# Fitting a nanobody to a RelE/ParE family toxin

The surface this nanobody covers is a stretch of β-strands, bordered by a helix and several loops, where charged side chains lie among hydrophobic ones. It belongs to our target, a RelE/ParE family toxin from a type II toxin-antitoxin system of Bacillota.

Target sequence: MRIHFSSTKIEKILTNERLINRNYNKEHAKRIKSRLTELQSARNLSEIPQTPPPRRHKLNGDYRDCWGIDYSRNFRIIIEPMGNFDISDLSTITEVKIVTLEDYH

Starting nanobody: QVQLVESGGGLVQPGGSLRLSCAASGFTFDDFHMNWYRQVPGQGLEWVTSIRVDGVIRYADSVKGRFTVSRDNPKSTVSLQMNSLKPEDTGVYYCMARDIVDPGLYHWGQGTQVTVSS

Backbone model:
């Protein structure tokens, strides 16, 4: 999928392996890199598994219309669909924006 | 020192309006998603609205159409315009800043009281 970012700061860090390794612990950095590769390689959002890992799951509240992608037990990447898509058909979602990383437990 | 300072709370009649402000200092405001939460008496903490670094805005269903959030990055401020206020909007309103890359880095204000009563 095409990957966009909510800011130039998050883009700079997440597109640079050295900065990922510097900003996150070893275990998280490894998993974040794996999740990013999986997102880039997928043709659309339906190809990202709902089973762990990555346990793709739809969000509510302040992240309505976003998905969580786990990179640890308590941490996830928040993504938002972009472009022209039907929210009820994940195969139509071919572009995503990385919004933030979150501690959610 | 990191600070978020809310202001503009008070007592207002049902159907009235208030404008809350949150002044931020001690961190790079532009790198934080900004949020408003409220503590309603007898209930838990409730998310009200968010305004992201990319300008995307979300509202809770209970306030949509009545509340408007905005941010002013040069002034490091977030504002919440509250119109058509109801008694159920009574509570302590908190500003919250969440860093976009560090999930452990967030800041809370001390809150401002909003009371909607006749």
């Amino acid at each position: 999928m095409r990957i966009h970012f909510s800011s130039t700061k998050i883009e700079k860090i997440l597109t640079n392996e050295r900065l990922i390794n510097r900003n996150y612990n070893k275990e998280h950095a490894k998993r974040i890199k794996s999740r990013l590769t999986e997102l880039q390689s997928a043709r659309n959002l339906s190809e990202i598994p709902q089973t762990p890992p990555p346990r793709r799951h739809k969000l509510n509240g302040d992240y309505r219309d976003c998905w969580g992608i786990d990179y640890s037990r308590n941490f996830r990447i928040i993504i938002e669909p972009m472009g022209n898509f039907d929210i009820s058909d994940l195969s139509t979602i071919t572009e995503v924006k990385i919004v933030t990383l979150e501690d959610y437990h | 020192q990191v600070q978020l300072v809310e202001s503009g709370g008070g007592l207002v009649q049902p159907g009235g309006s208030l404008r809350l402000s949150c002044a931020a200092s001690g961190f790079t405001f532009d790198d934080f998603h900004m949020n408003w939460y409220r503590q309603v008496p007898g209930q838990g903490l409730e998310w009200v609205t968010s305004i992201r670094v990319d300008g995307v805005i979300r509202y809770a269903d209970s306030v949509k159409g009545r509340f408007t959030v905005s941010r002013d990055n040069p002034k490091s401020t977030v504002s919440l315009q509250m119109n058509s206020l109801k008694p159920e909007d009574t509570g302590v309103y908190y500003c919250m800043a969440r860093d976009i890359v560090d999930p452990g880095l967030y800041h809370w204000g001390q809150g401002t009281q909003v009371t909607v009563s006749s």

Numbering is sequential along each chain and follows no antibody scheme. The nanobody's CDR3 lies along the target strand carrying T100 and L101 and reaches the helix at K9, I10 and I13. CDR1 also touches that strand and helix, while CDR2 meets target S6, R64, E80 and K97.

All structures and binding outcomes here are computed, not measured. Each design is made from, and compared with, the best so far, which we call the template.

## 1. S50I+D54S

Binder S50 grazes target D62, while binder D54 rests on target S6 and forms a salt bridge with K97, close to E80. What happens if we enlarge the first and remove the charge of the second?

The design is far less likely to bind, by the model, and has no reliable placement on the target. Losing the salt bridge may contribute, but the two mutations cannot be separated.

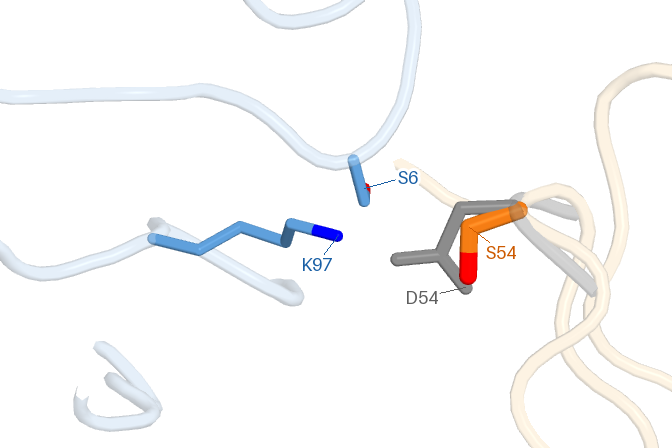
D54S laid onto the template's pose, with the old side chain gray, the new one orange and target S6 and K97 blue. Here and below, any dashes link polar atoms that lie close in one sampled model; the description keeps to bonds found in a majority of the models.

## 2. V53S+I100E

Binder V53 lies against target S6, and binder I100 hydrogen-bonds through its backbone to target T100 and L101. How do polar side chains fare here?

The pair is predicted to be deleterious. E100 keeps the backbone bonds and adds hydrogen bonds to target S6 and S7, while S53 only brushes S6. The new bonds may not repay the cost of stripping water from a carboxylate, or the valine's packing may be missed.

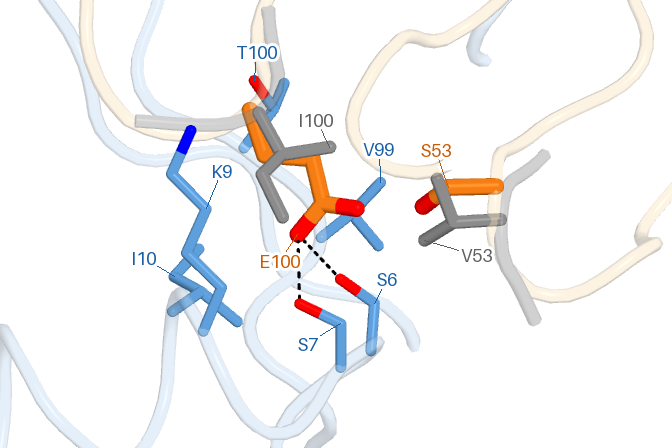
V53S+I100E beside target S6, S7, K9, I10 and T100.

## 3. Y59D+G104L

The backbone of binder Y59 hydrogen-bonds to target R64, and binder G104 has no lasting contact. What do an aspartate and a leucine do?

They are predicted to be beneficial, and this design becomes the template. L104 settles against target F75 and D103, D59 only skims R64, and binder R58 gains contact with target D62. Leucine covering an aromatic ring is a plausible reason, though neither mutation is tested alone.

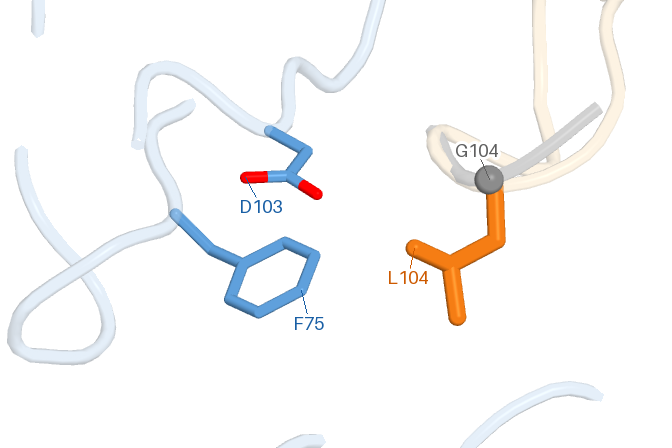
G104L with target F75 and D103.

## 4. P103L

Binder P103 nestles among target F75, L101, E102 and D103. How does leucine, also hydrophobic, compare?

By the model, binding becomes much less likely, and no dependable complex emerges. Proline is compact and restrains its own backbone, so its shape may matter both for fitting this spot and for holding the turn of CDR3.

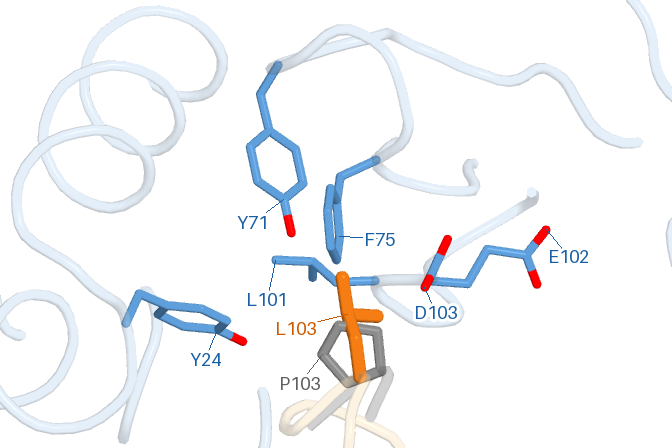
P103L among target Y71, F75, L101, E102 and D103.

## 5. S50T+P103D

Binder S50 sits at the edge of target D62, and binder P103 covers target F75 and L101 through D103. What if one gains a methyl group and the other becomes an acid?

The prediction is strongly deleterious, with no trustworthy pose. Aspartate would give up the proline ring and bring negative charge near target E102 and D103, a likely problem, although S50T may contribute.

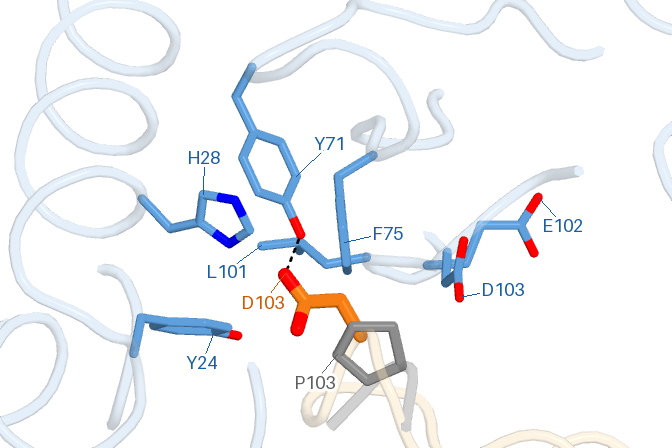
P103D with target F75, L101, E102 and D103.

## 6. R52Y+I100L

Binder R52 pairs with target E80 and leans on V99, near the positive K97. Binder I100 bonds to the target strand through its backbone. What follows from tyrosine and leucine here?

This design is far less likely to bind, by the model, which cannot place it with confidence. Tyrosine cannot replace the salt bridge, and leucine's different branching could disturb CDR3. Either might be responsible.

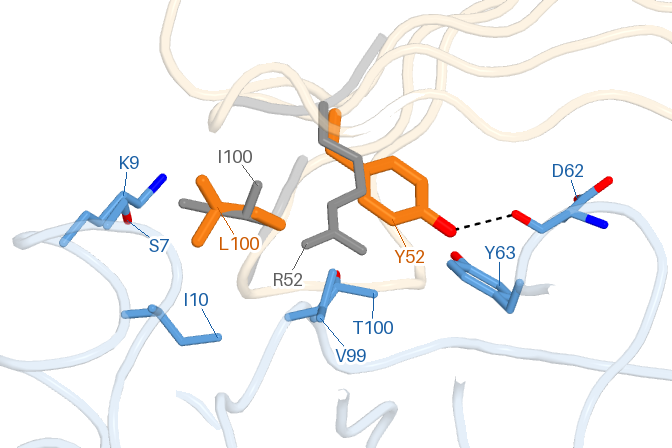
R52Y+I100L near target K9, I10, Y63, V99 and T100.

## 7. V56I+R58K

Binder V56 just reaches target E80. Binder R58 forms salt bridges with target D65 and E80, touches D62 and R64, and hydrogen-bonds to the R64 backbone. Do isoleucine and lysine change the picture?

Together they are predicted to be neutral, so the template stays. I56 makes no stable contact. K58 loses E80 but retains the D65 bridge and the backbone bond, suggesting that another positive side chain can do much of arginine's job.

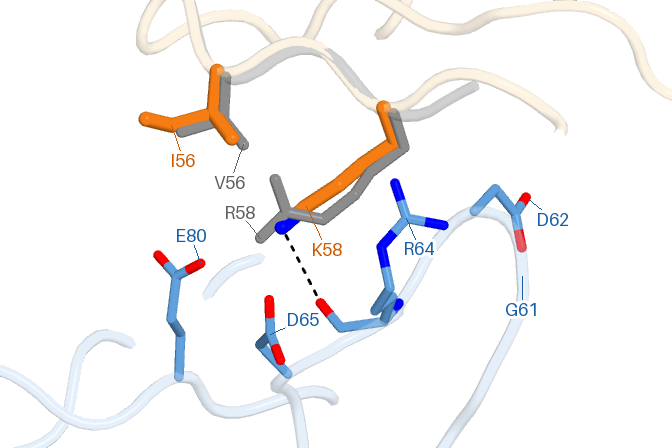
V56I+R58K with target D62, R64, D65 and E80.

## 8. D54P

Binder D54 touches target S6 and pairs with K97. What does proline do at this point in CDR2?

It is predicted to be highly deleterious, leaving no credible pose to inspect. Proline removes the charge facing K97 and also restricts the loop's backbone, so the cause could be electrostatic, structural or both.

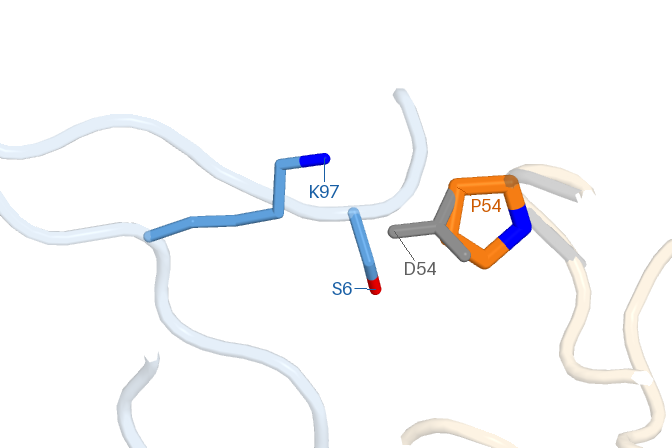
D54P laid onto the template's pose, beside target S6 and K97.

## 9. R98K

Binder R98 hydrogen-bonds to target Y63 and to the backbone of L101. Does it matter which positive residue sits here?

Lysine makes the nanobody more likely to bind, by the model, and joins the template. K98 keeps the L101 bond and trades Y63 for target T100, while binder D99 loses its salt bridge to target K9. The smaller charged tip may fit more easily against the strand.

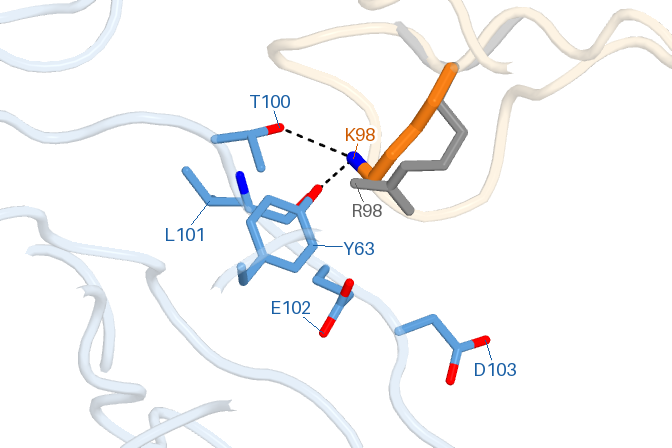
R98K with target Y63, T100, L101 and E102.

## 10. I57T

Binder I57 has no persistent contact with the target. What comes of making it smaller and more polar?

The mutation is predicted to be neutral and is not kept. T57 also stays clear of the target, which probably explains the result. The bridge from binder D99 to target K9 returns without evident benefit.

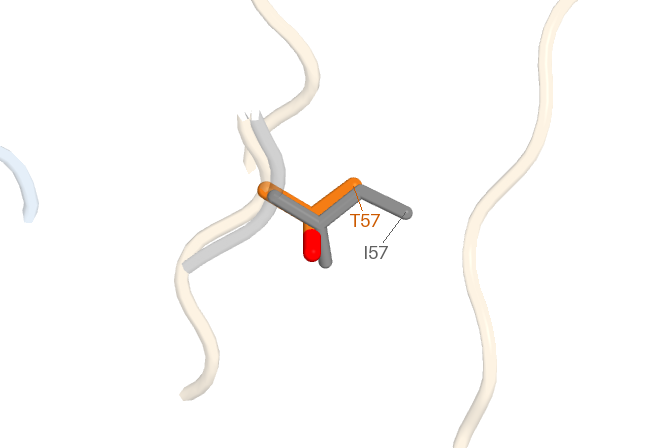
I57T, with no target residue close enough to be drawn.

## 11. R58F

Binder R58 runs alongside target R64 and pairs with D65 and E80. How does an aromatic ring fare among these charges?

Binding is far less likely, by the model. F58 lies against target D62 and R64, but its salt bridges are gone. Binder H33 also loses its bond to target V99, and binder D54 its contact with target S6. Packing apparently cannot replace positive charge beside these acids.

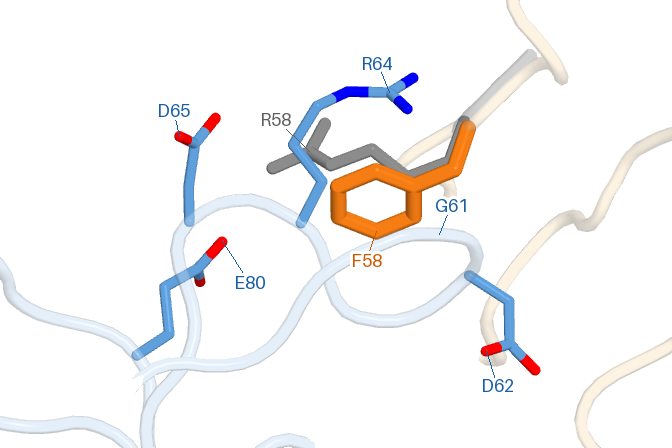
R58F with target D62, R64, D65 and E80.

## 12. R58S+D99K

Binder R58 bridges to target D65 and E80, while binder D99 now only grazes target K9 and T100. Suppose one becomes serine and the other lysine: what do you expect?

The combination is predicted to be severely deleterious, and the model finds no convincing arrangement. Serine removes the same charge that phenylalanine does, and K99 may also be repelled by target K9.

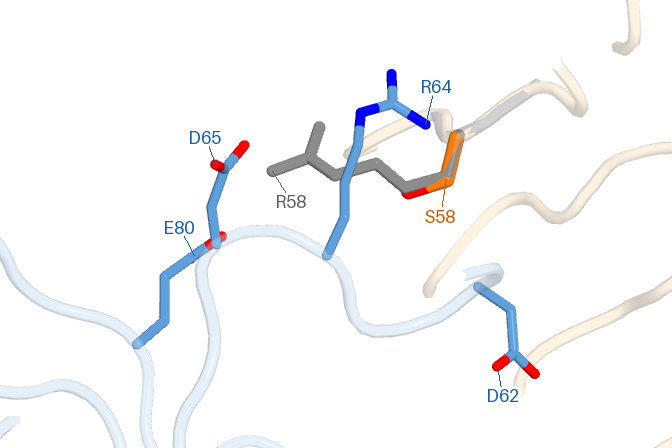
R58S laid onto the template's pose, near target D62, R64, D65 and E80.

## 13. D99H

Take binder D99 alone, with its faint contacts to target K9 and T100. What does histidine bring?

The design is less likely to bind, by the model. The H99 backbone bonds to target T100, and binder V101 exchanges target K9 for L14. Binder H33 loses target T100, and binder R58 loses its bridge to D65. An acid may simply suit the neighborhood of K9 better, even without a steady salt bridge.

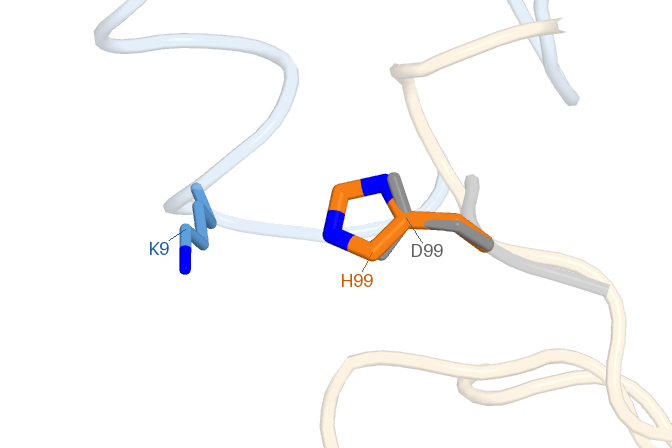
D99H beside target K9.

## 14. H33I+Y106K

Binder H33 hydrogen-bonds to the backbone of target V99 and rests on T100. Binder Y106 has no regular partner. Where do isoleucine and lysine take us?

The pair is predicted to be beneficial and enters the template. I33 keeps the T100 contact without the hydrogen bond, and K106 forms salt bridges with target E102 and D103. Among other shifts, binder D99 replaces binder D31 as the salt-bridge partner of target K9. Matching the acidic end of the strand is an attractive explanation, but I33 may share the credit.

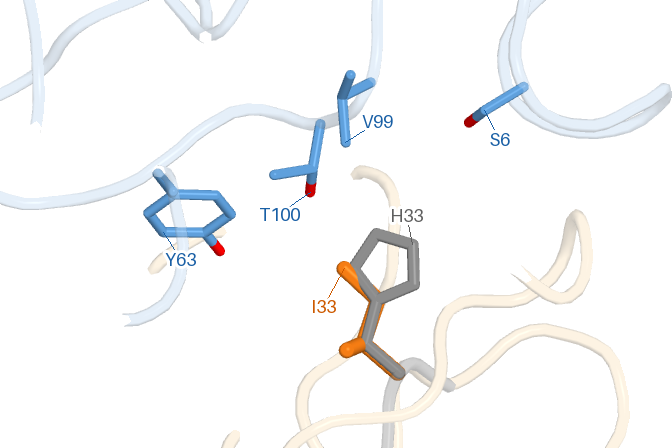
H33I with target S6, Y63, V99 and T100.

## 15. R52L+K98S

Binder R52 pairs with target E80 and touches V99. Binder K98 bonds to target T100 and L101 and lies against E102. What happens with shorter, uncharged residues?

By the model, this design is much less likely to bind. L52 still touches V99 but cannot pair with E80, and S98 makes no lasting contact. Both positions seem to need reach and a charged tip, though their shares of the loss are unknown.

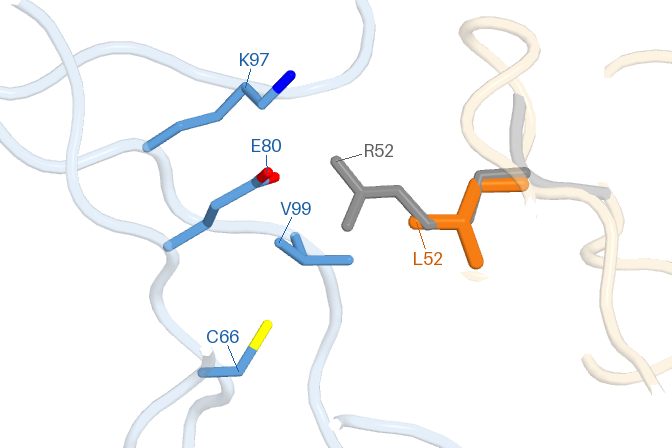
R52L with target C66, E80, K97 and V99.

## 16. P103T

Binder P103 currently sits against target F75, L101 and E102. How does threonine, of similar size, behave?

It is predicted to be strongly deleterious. T103 touches the same residues and D103 as well, yet binder K106 loses its salt bridges to target E102 and D103. Proline probably sets the shape of the loop, which would also fit the leucine and aspartate results.

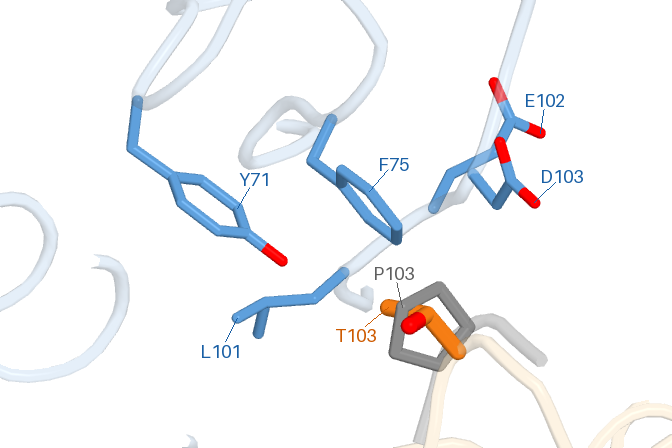
P103T among target Y71, F75, L101, E102 and D103.

## 17. S50V

Binder S50 makes only glancing contact with target D62. What does valine do here on its own?

The model finds binding about equally likely, and the template stands. V50 presses against D62 while binder R58 loses its contact there, so the changes may cancel. This tolerance hints that the partner mutations drive the losses in designs 1 and 5, without proving it.

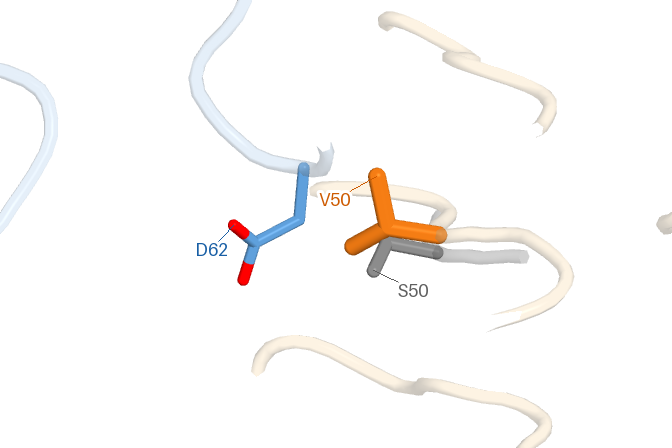
S50V beside target D62.

## What this target wants from a binder

The best design is number 14, which carries H33I+Y59D+R98K+G104L+Y106K. Its interface is confidently predicted, and by the model it is far more likely to bind than the starting nanobody.

Final nanobody: QVQLVESGGGLVQPGGSLRLSCAASGFTFDDFIMNWYRQVPGQGLEWVTSIRVDGVIRDADSVKGRFTVSRDNPKSTVSLQMNSLKPEDTGVYYCMAKDIVDPLLKHWGQGTQVTVSS

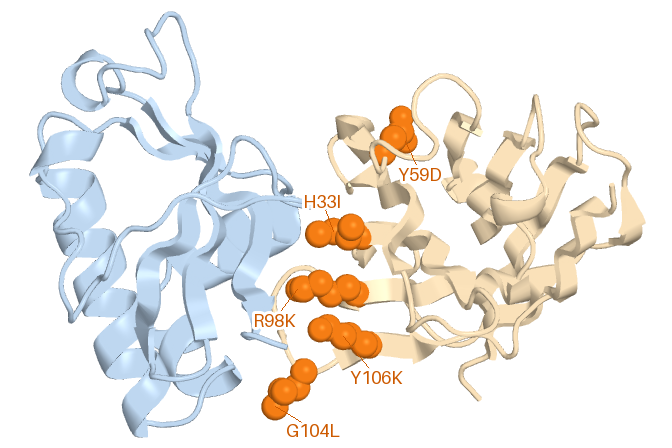
The final complex, with the target pale blue, the binder pale orange and side chains that differ from the start as orange spheres.

The predictions favor a well-shaped CDR3 along the target's last strand. That means proline at binder position 103, against target F75 and L101, and lysine in preference to arginine at 98, bonding to target T100 and L101. Hydrophobic binder I100 and V101 cover the target helix, with the acidic binder D99 facing target K9. Binder L104 on target F75, K106 beside target E102 and D103, and I33 on target T100 all belong to favored designs, though each arrives with a second mutation.

In CDR2, the predictions favor complementary charges: binder R52 for target E80, binder D54 for target K97, and arginine or lysine at binder position 58 for target D65. Binder positions 50, 56 and 57 accept some modest substitutions with no predicted gain.

The changes to avoid are replacing binder P103, putting proline at 54, stripping the charges from CDR2 or giving up the acid at 99. Extra contacts alone are a poor guide, since designs can gain hydrogen bonds or packing and still be less likely to bind, by the model.